The starting design was a nanobody modelled against a DUF2285 domain-containing protein from Bradyrhizobium, and it sat across a mostly helical face of that target, using all three CDRs and a little framework. The structures and outcomes here all came from prediction, so any effect on binding is a plausible estimate and was never measured.

The target, possibly one domain of a longer protein, had this sequence: MNRPPVDPDVADAAPNESAMTTYDEQHVVTYIRLLQAEGEGADWREVARIVLHIDPEREPERARTAYQSHLARAKWVTEQGRLLRGAGSK

The nanobody began as: EVQLVESGGGVVQPGGSLRLSCAASGFTSSIYLMAWYRQAAGIERELIASIVSERYIYYVDSVKGRFTISRDNSENTMYLQMNSLRAEDTGLYYCARLKSWRSPDYYWGQGTLVTVSS

Predicted complex (target, then binder):
């Protein structure tokens, strides 16, 4: 039951909730791929096409919104789980 | 070429602890996804923890507070510290590393068996 899909389709925008949602649990692998791609300096349009399954040439605003919101959510989700120095460090 | 070798599995009583290691070779210590997956008998592999570089860490709810993923770049090794083990944690534990963000495909180790039983 708790097996996140490996390559799911995405909503037009990621959640903006203050807590983990079921959507987030279903998209953990997507979030991780977005973080890896950003760290490698990938072109966001290629990332939207390949990771988010949204064609930026056909749907440029949808692709941009999906990319920006899911990348921001990915950072929030993973930082809530663990920080390199941990909460409470001076 | 990337090689992943897990170790540290064994038999342990409920409530016990184990520390798994994944020795990796053929990659840099910079920006790479590494993860632990678990496979119980008759069930598909499930992601249980992941770390991107040394910064972004994720755990599934069923292991939060009990398991800790970490990485030692000087030894090219990823760890999974497992405390408060339960019978439901029994399974084959795989180390995994994302081949590329372009594909949801991973390099896999051969797995290390963890058995939690009295």
């Amino acid at each position: 039951m708790n097996r996140p899909p490996v390559d799911p389709d995405v909503a037009d925008a990621a959640p903006n909730e203050s807590a983990m949602t079921t959507y987030d649990e279903q998209h953990v692998v997507t979030y991780i791929r977005l973080l890896q791609a950003e760290g490698e300096g990938a072109d966001w349009r290629e990332v939207a096409r390949i990771v988010l399954h949204i064609d930026p040439e056909r749907e440029p605003e949808r692709a941009r919104t999906a990319y920006q919101s899911h990348l921001a959510r990915a950072k929030w989700v993973t930082e809530q789980g663990r920080l390199l120095r941990g909460a409470g460090s001076k | 070429e990337v090689q992943l070798v897990e170790s540290g599995g064994g038999v342990v009583q409920p409530g016990g602890s184990l520390r798994l290691s994944c020795a990796a070779s053929g990659f840099t210590s910079s920006i790479y996804l590494m993860a632990w997956y678990r496979q119980a008998a008759g069930i598909e592999r499930e992601l249980i923890a992941s770390i991107v570089s040394e910064r972004y860490i994720y755990y599934v709810d069923s292991v939060k507070g009990r398991f800790t993923i970490s990485r030692d770049n000087s030894e090219n090794t990823m760890y999974l510290q497992m405390n408060s083990l339960r019978a439901e944690d029994t399974g084959l534990y795989y180390c995994a590393r994302l081949k590329s963000w372009r594909s949801p495909d991973y390099y896999w180790g051969q797995g290390t068996l963890v058995t939690v039983s009295s």

Residues are numbered sequentially along each chain, without an antibody scheme. In CDR3, Trp101 lay among the target's Gln36, Ala37, Ala42, Glu46, Val47, Ile50 and Val51. Both it and its neighbor Arg102 made backbone hydrogen bonds to target Arg33, which also met the binder's Pro104. In CDR1, Ile31 and Leu33 made backbone hydrogen bonds to target Gln36. In CDR2, Tyr56 rested against the target's Leu35, Lys75 and Thr78. The framework offered a salt bridge from Glu44 to target Arg3, but also placed Asp61 near the like charge of target Glu25. Each step began from the best design so far, the incumbent.

The first step, S103T in CDR3, left the ranking about where it was. Serine only grazed target Arg33, and threonine did the same. The added methyl group apparently found little to do, and the starting design remained the incumbent.

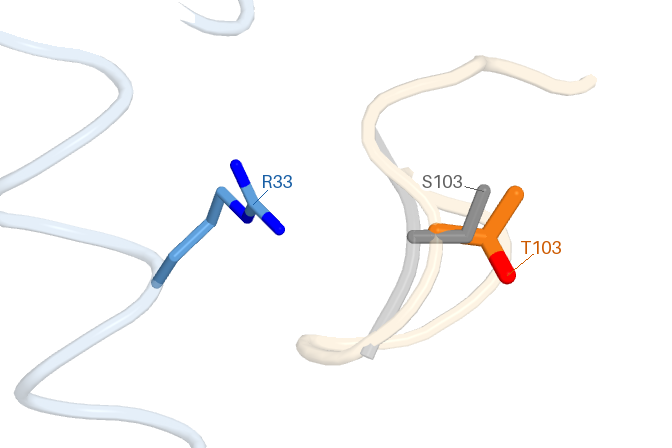
S103T is shown beside target Arg33, with the old side chain in gray, the new one in orange and the target's residues in blue. The close-ups each come from a single predicted structure, whose polar contacts are dashed; the text goes by what most predictions agree on, which may be fewer bonds.

Y106F, also in CDR3, came out ahead in the prediction and was carried forward. Tyrosine had hardly reached target Val29, whereas phenylalanine packed against it. Removing the hydroxyl plausibly made the ring a better neighbor for a nonpolar side chain. Elsewhere, binder Leu98 gained contact with target Arg33, while binder Leu47 left target Pro4.

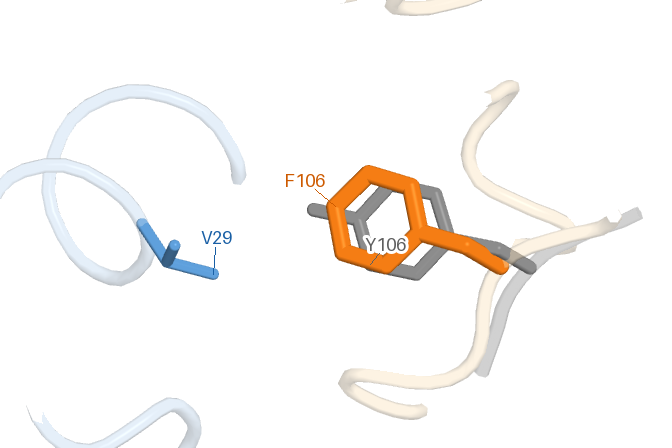
Y106F is shown next to target Val29.

W101M underperformed in silico by a wide margin. Methionine kept the backbone hydrogen bond to target Arg33 and still touched Ala37 and Glu46, but it lost the target's Gln36, Ala42, Val47, Ile50 and Val51, along with a hydrogen bond that tryptophan made to Glu40 in the incumbent. Backbone hydrogen bonds from the binder's Ile31 and Arg102 went too. A slim, flexible chain probably could not fill the space occupied by a broad indole, and tryptophan stayed.

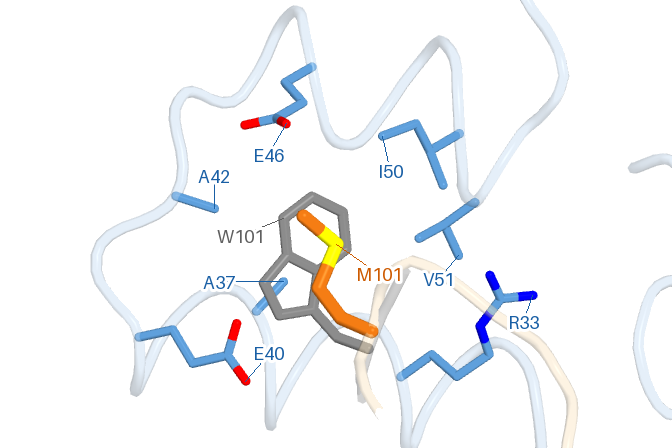
W101M is shown among target Arg33, Ala37, Glu40, Ala42, Glu46, Ile50 and Val51.

P104L ranked level with the incumbent and was not kept. Leucine covered the same target residues as proline, namely Val6, Asp7 and Arg33, so this patch seemed to accept either nonpolar side chain. Some contacts elsewhere slipped, including that of binder Phe106 with target Val29, without an evident cost.

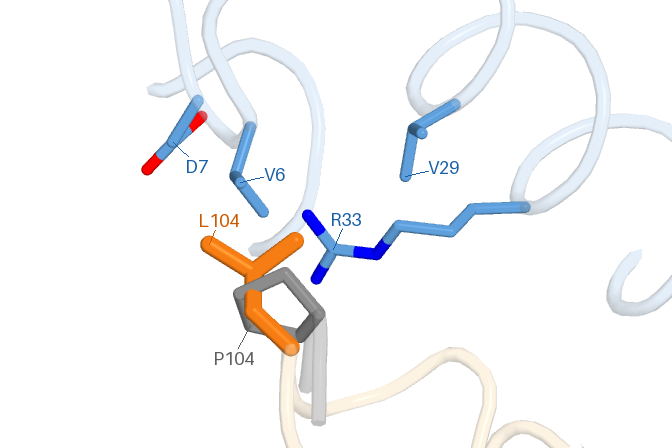
P104L is shown with target Val6, Asp7, Val29 and Arg33.

In CDR1, L33A was computed to be strongly favorable and gave a new incumbent. Alanine retained the backbone hydrogen bond to target Gln36 but gave up leucine's packing against Ile32. Binder Ser50 now met that isoleucine, and binder Trp101 added packing against target Arg33. One reading is that leucine had been slightly in the way, and trimming it let the surrounding surfaces settle together. A side chain can touch the target and still be too large for its place.

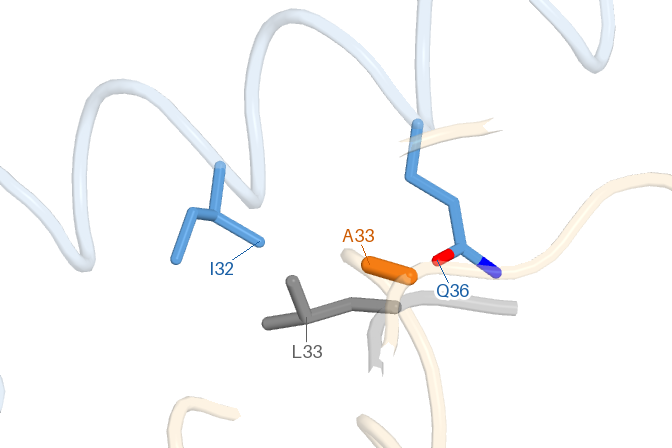
L33A is shown beside target Ile32 and Gln36.

Over in CDR2, Y56L made no clear difference to the prediction. Leucine held on to the target's Leu35 and Thr78 but no longer reached Lys75, while binder Tyr59 picked up target Gly81. An aromatic ring therefore seemed dispensable here, though with nothing gained, tyrosine remained.

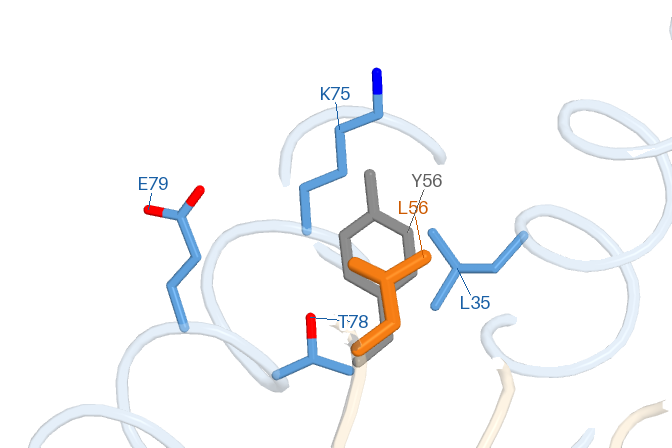
Y56L is shown with target Leu35, Lys75, Thr78 and Glu79.

The next step paired A33W with P104Y, and it ranked far worse. Tryptophan restored contact with target Ile32, and tyrosine added packing against target Val29 and a hydrogen bond to Thr30. Meanwhile the binder's Ser50, Val52 and Tyr58 lost their respective contacts with the target's Ile32, Leu35 and Met20. The extra bulk may have propped CDR2 away from the surface. That would fit the preference for alanine at position 33, but neither mutation was tested alone, and both were dropped.

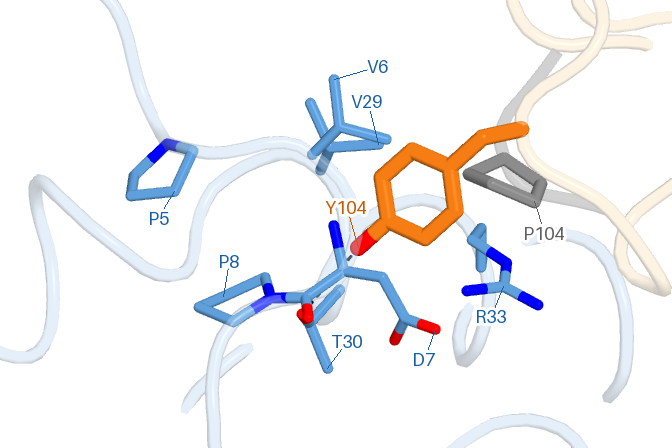
P104Y is shown amid target Pro5, Val6, Asp7, Pro8, Val29, Thr30 and Arg33.

Y56F together with L98G came out far behind the incumbent. Phenylalanine preserved tyrosine's packing partners, whereas glycine lost leucine's hold on the target's Arg33 and Gln36. The backbone hydrogen bond from binder Ala33 to target Gln36 also vanished, as did some packing by the binder's Tyr58 and Trp101. Glycine removes a side chain and loosens the backbone, which made L98G the likelier cause, although the pairing left that unproven.

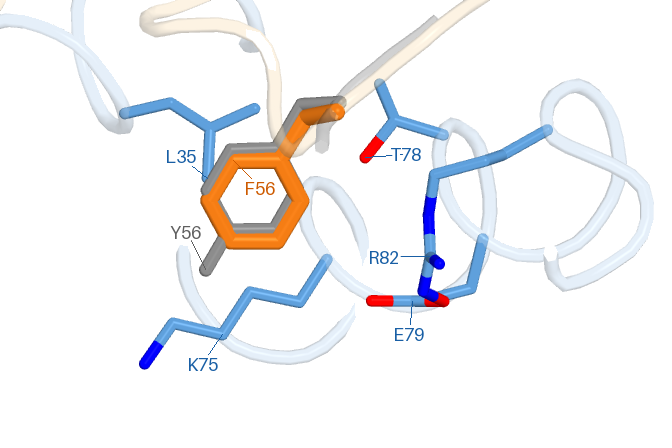
Y56F is shown near target Leu35, Lys75, Thr78, Glu79 and Arg82.

R102H was computed to be roughly neutral, so arginine stayed. Histidine gave up the salt bridge to target Glu46 while keeping the backbone hydrogen bond to Arg33 and the packing against Ile50. The charge pair apparently contributed little, as often happens where water competes for both partners.

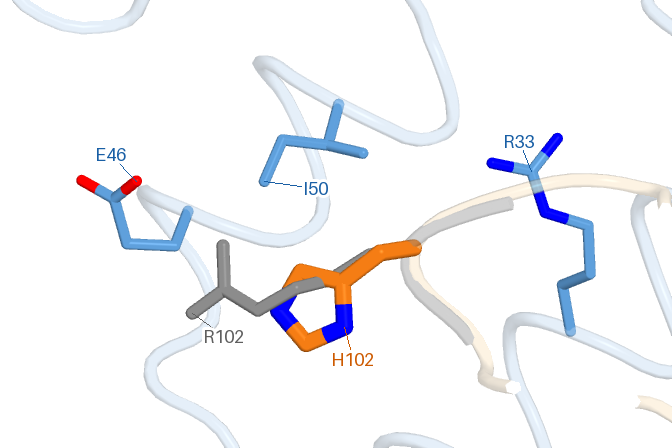
R102H is shown with target Arg33, Glu46 and Ile50.

The combination of I57F and W101H underperformed in silico and was set aside. Phenylalanine leaned on target Arg82, where isoleucine had only skimmed the surface. Histidine kept the backbone bond to target Arg33 and made a hydrogen bond to Glu40, but of tryptophan's packing partners it retained only Ala37. Binder Tyr58 also lost target Met20. The reduced coverage at position 101 echoed the methionine result, though a share for I57F could not be excluded.

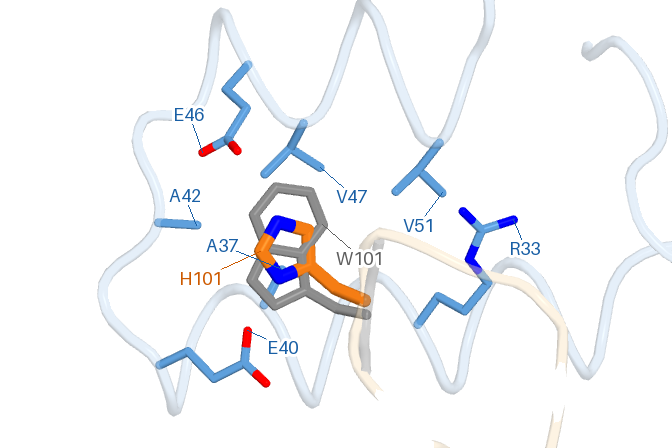
W101H is shown among target Arg33, Ala37, Glu40, Ala42, Glu46, Val47 and Val51.

Back in CDR1, I31S ranked about the same as the incumbent. Isoleucine had rested against target Gly39, and serine merely brushed target Gln36. That small hydrophobic contact seemed to carry little weight, and the incumbent stood.

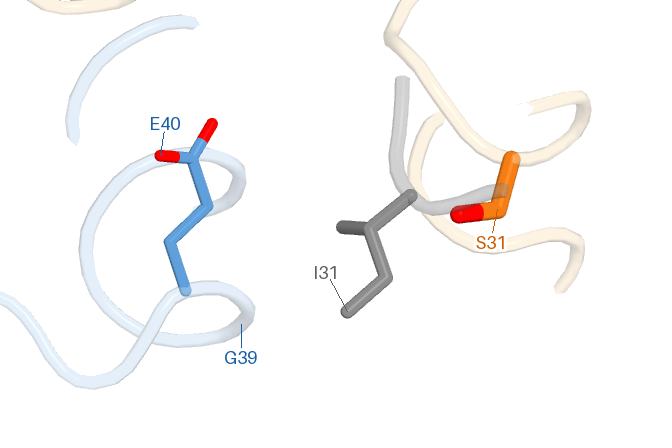
I31S is shown near target Gly39 and Glu40.

Y56H with Y59W came out neither ahead nor behind. Histidine kept the target's Leu35 and Thr78 and traded Lys75 for packing and a hydrogen bond with Glu79, while tryptophan made a backbone hydrogen bond to target Arg82. The pose shifted, bringing binder Tyr32 onto target Glu40 and taking binder Asp61 away from target Glu25. These changes looked attractive, and the contacts did not explain why no gain followed. Neither mutation was retained.

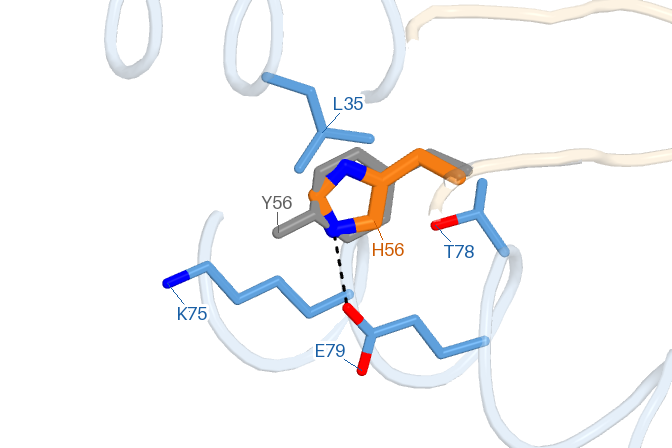
Y56H is shown beside target Leu35, Lys75, Thr78 and Glu79.

S29I with Y56R outperformed the incumbent in silico, and both mutations were carried forward. Binder position 29 had no consistent target contact before or after. Arginine kept tyrosine's packing against the target's Leu35, Lys75 and Thr78 and added a salt bridge to Glu79, despite approaching the positive charge of Lys75. Its long hydrocarbon stem and charged tip plausibly suited a partly nonpolar patch with an acid at its edge. Still, an indirect contribution from S29I remained possible.

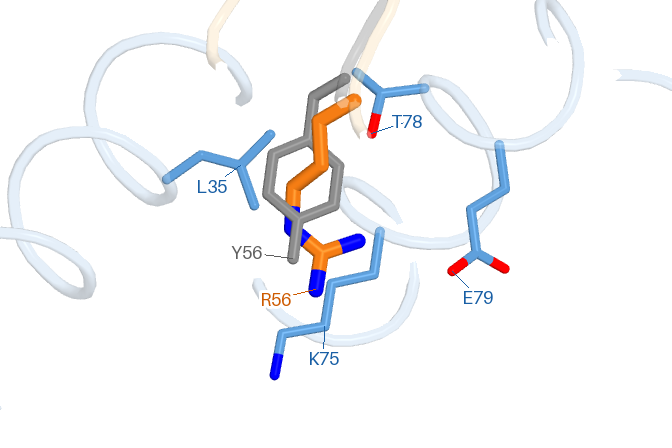
Y56R is shown with target Leu35, Lys75, Thr78 and Glu79.

R102L left the prediction essentially unchanged and was not adopted. In this incumbent, arginine already lacked its salt bridge to target Glu46, and leucine reproduced both the backbone hydrogen bond to target Arg33 and the contact with Ile50. As with histidine, arginine's charge appeared unnecessary.

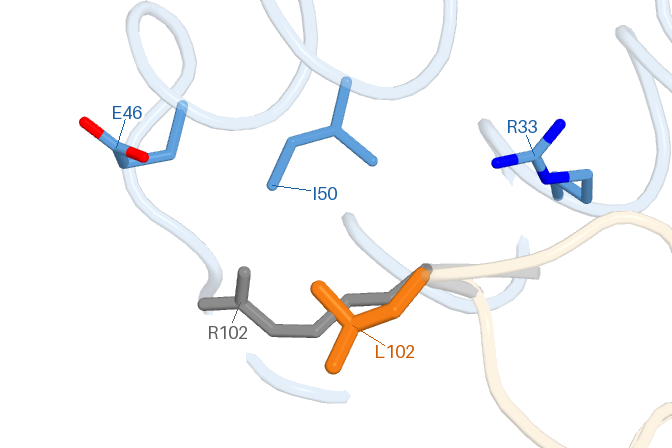
R102L is shown next to target Arg33, Glu46 and Ile50.

With Y59S, the ranking held steady. Tyrosine had lain against target Gly81, and the much shorter serine made no lasting contact. The ring stayed in the design, but its contact was probably peripheral.

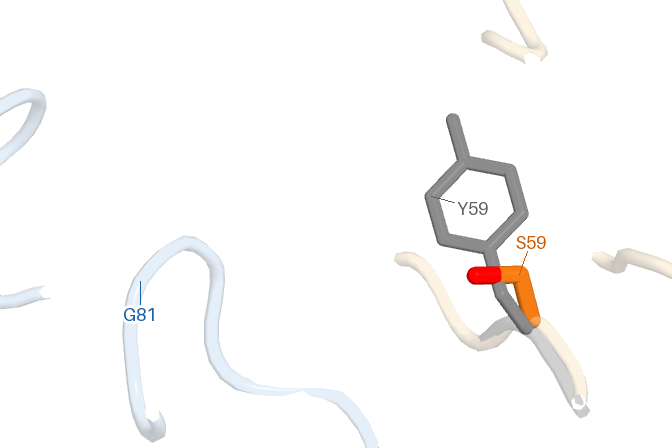
Y59S is shown near target Gly81.

V52M was computed to be about as favorable as the incumbent. Methionine maintained valine's packing against the target's Ile32 and Leu35 and stretched on to Thr78. The extra reach may have been offset by the cost of ordering a more flexible chain, and valine was retained.

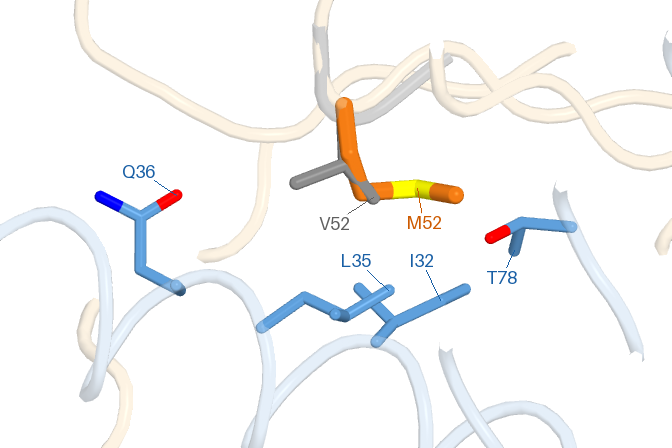
V52M is shown with target Ile32, Leu35, Gln36 and Thr78.

I31K produced no appreciable change in silico and was left behind. Lysine made the same backbone hydrogen bond to target Gln36 as isoleucine, and binder Thr68 gained contact with target Arg85. Taken with the serine result, this suggested that side-chain identity mattered little at position 31.

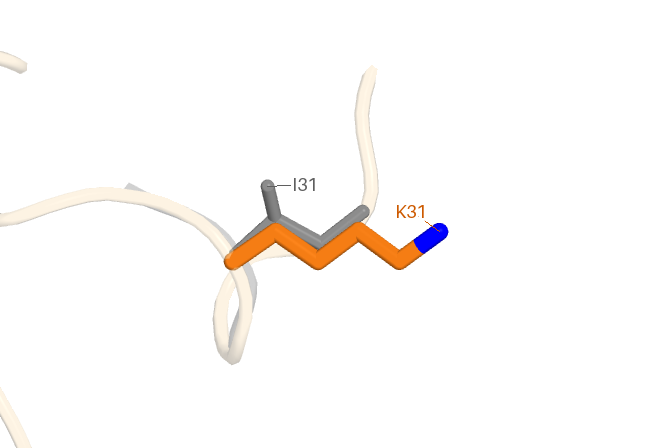
I31K is shown with no target residue near enough to be drawn.

Y59K ranked on a par with the incumbent, which stayed in place. Lysine gave up the contact with target Gly81 and only glanced off target Arg82. Aromatic, small polar and charged side chains had thus all fared similarly at this position.

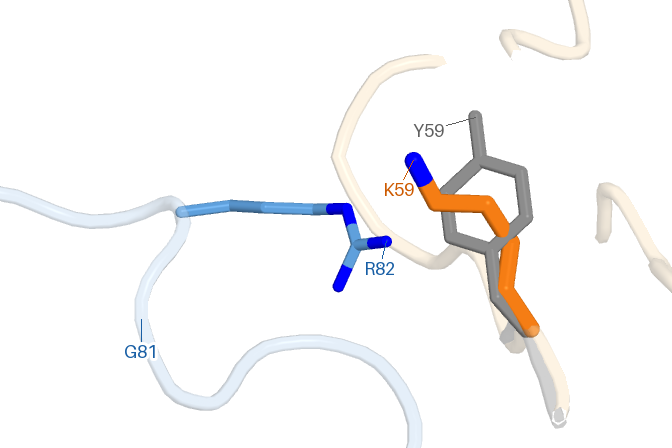
Y59K is shown beside target Gly81 and Arg82.

I57R came out even in the prediction and was not taken up. In the incumbent, the main chain of Ile57 formed hydrogen bonds with the main chain of target Thr78 and Gly81. Arginine kept only the bond to Thr78, and binder Ser50 lost its contact with target Ile32. The contacts did not reveal why those losses were tolerated.

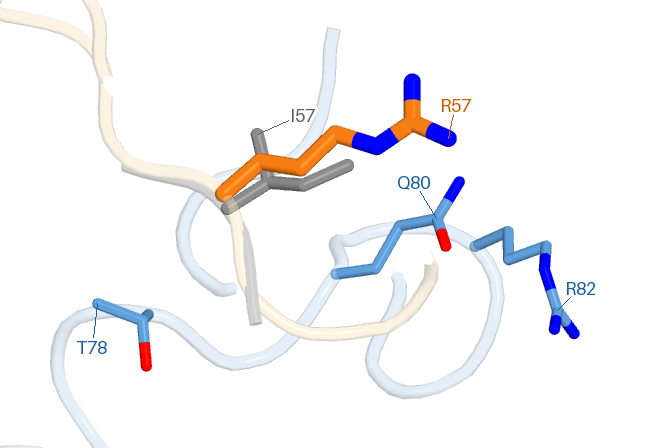
I57R is shown with target Thr78, Gln80 and Arg82.

The best design overall carried S29I, L33A, Y56R and Y106F. It ranked far better than the start, and its interface was predicted with confidence.

Its sequence was: EVQLVESGGGVVQPGGSLRLSCAASGFTISIYAMAWYRQAAGIERELIASIVSERRIYYVDSVKGRFTISRDNSENTMYLQMNSLRAEDTGLYYCARLKSWRSPDFYWGQGTLVTVSS

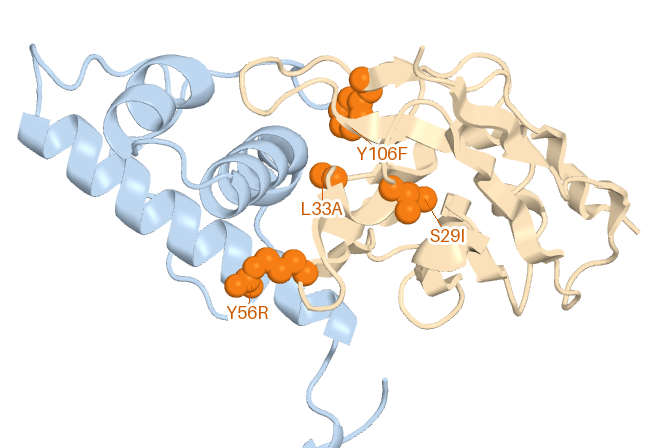
The whole final complex is shown with the target in pale blue, the binder in pale orange and the side chains that differ from the start as orange spheres.

What did this target want from a binder? The predictions favored tryptophan at binder position 101, spread across the surface from target Arg33 to Val51, and a small side chain, alanine, at position 33 opposite target Ile32. They also favored phenylalanine at 106 against target Val29. With less certainty, because the evidence came from paired mutations, they favored leucine at 98 against target Arg33 and Gln36, and arginine at 56 within reach of target Glu79.

Around those side chains, the modelled interface rested on backbone hydrogen bonds from CDR1 to target Gln36, from CDR3 to target Arg33, and from CDR2 to target Thr78 and Gly81. Moderately sized nonpolar residues served at binder positions 52 and 104, while 31, 59 and 102 accepted quite varied chemistry. The predictions argued against shrinking Trp101, and probably against stripping position 98 to glycine or crowding positions 33 and 104 together with large rings, even when those rings made new contacts of their own.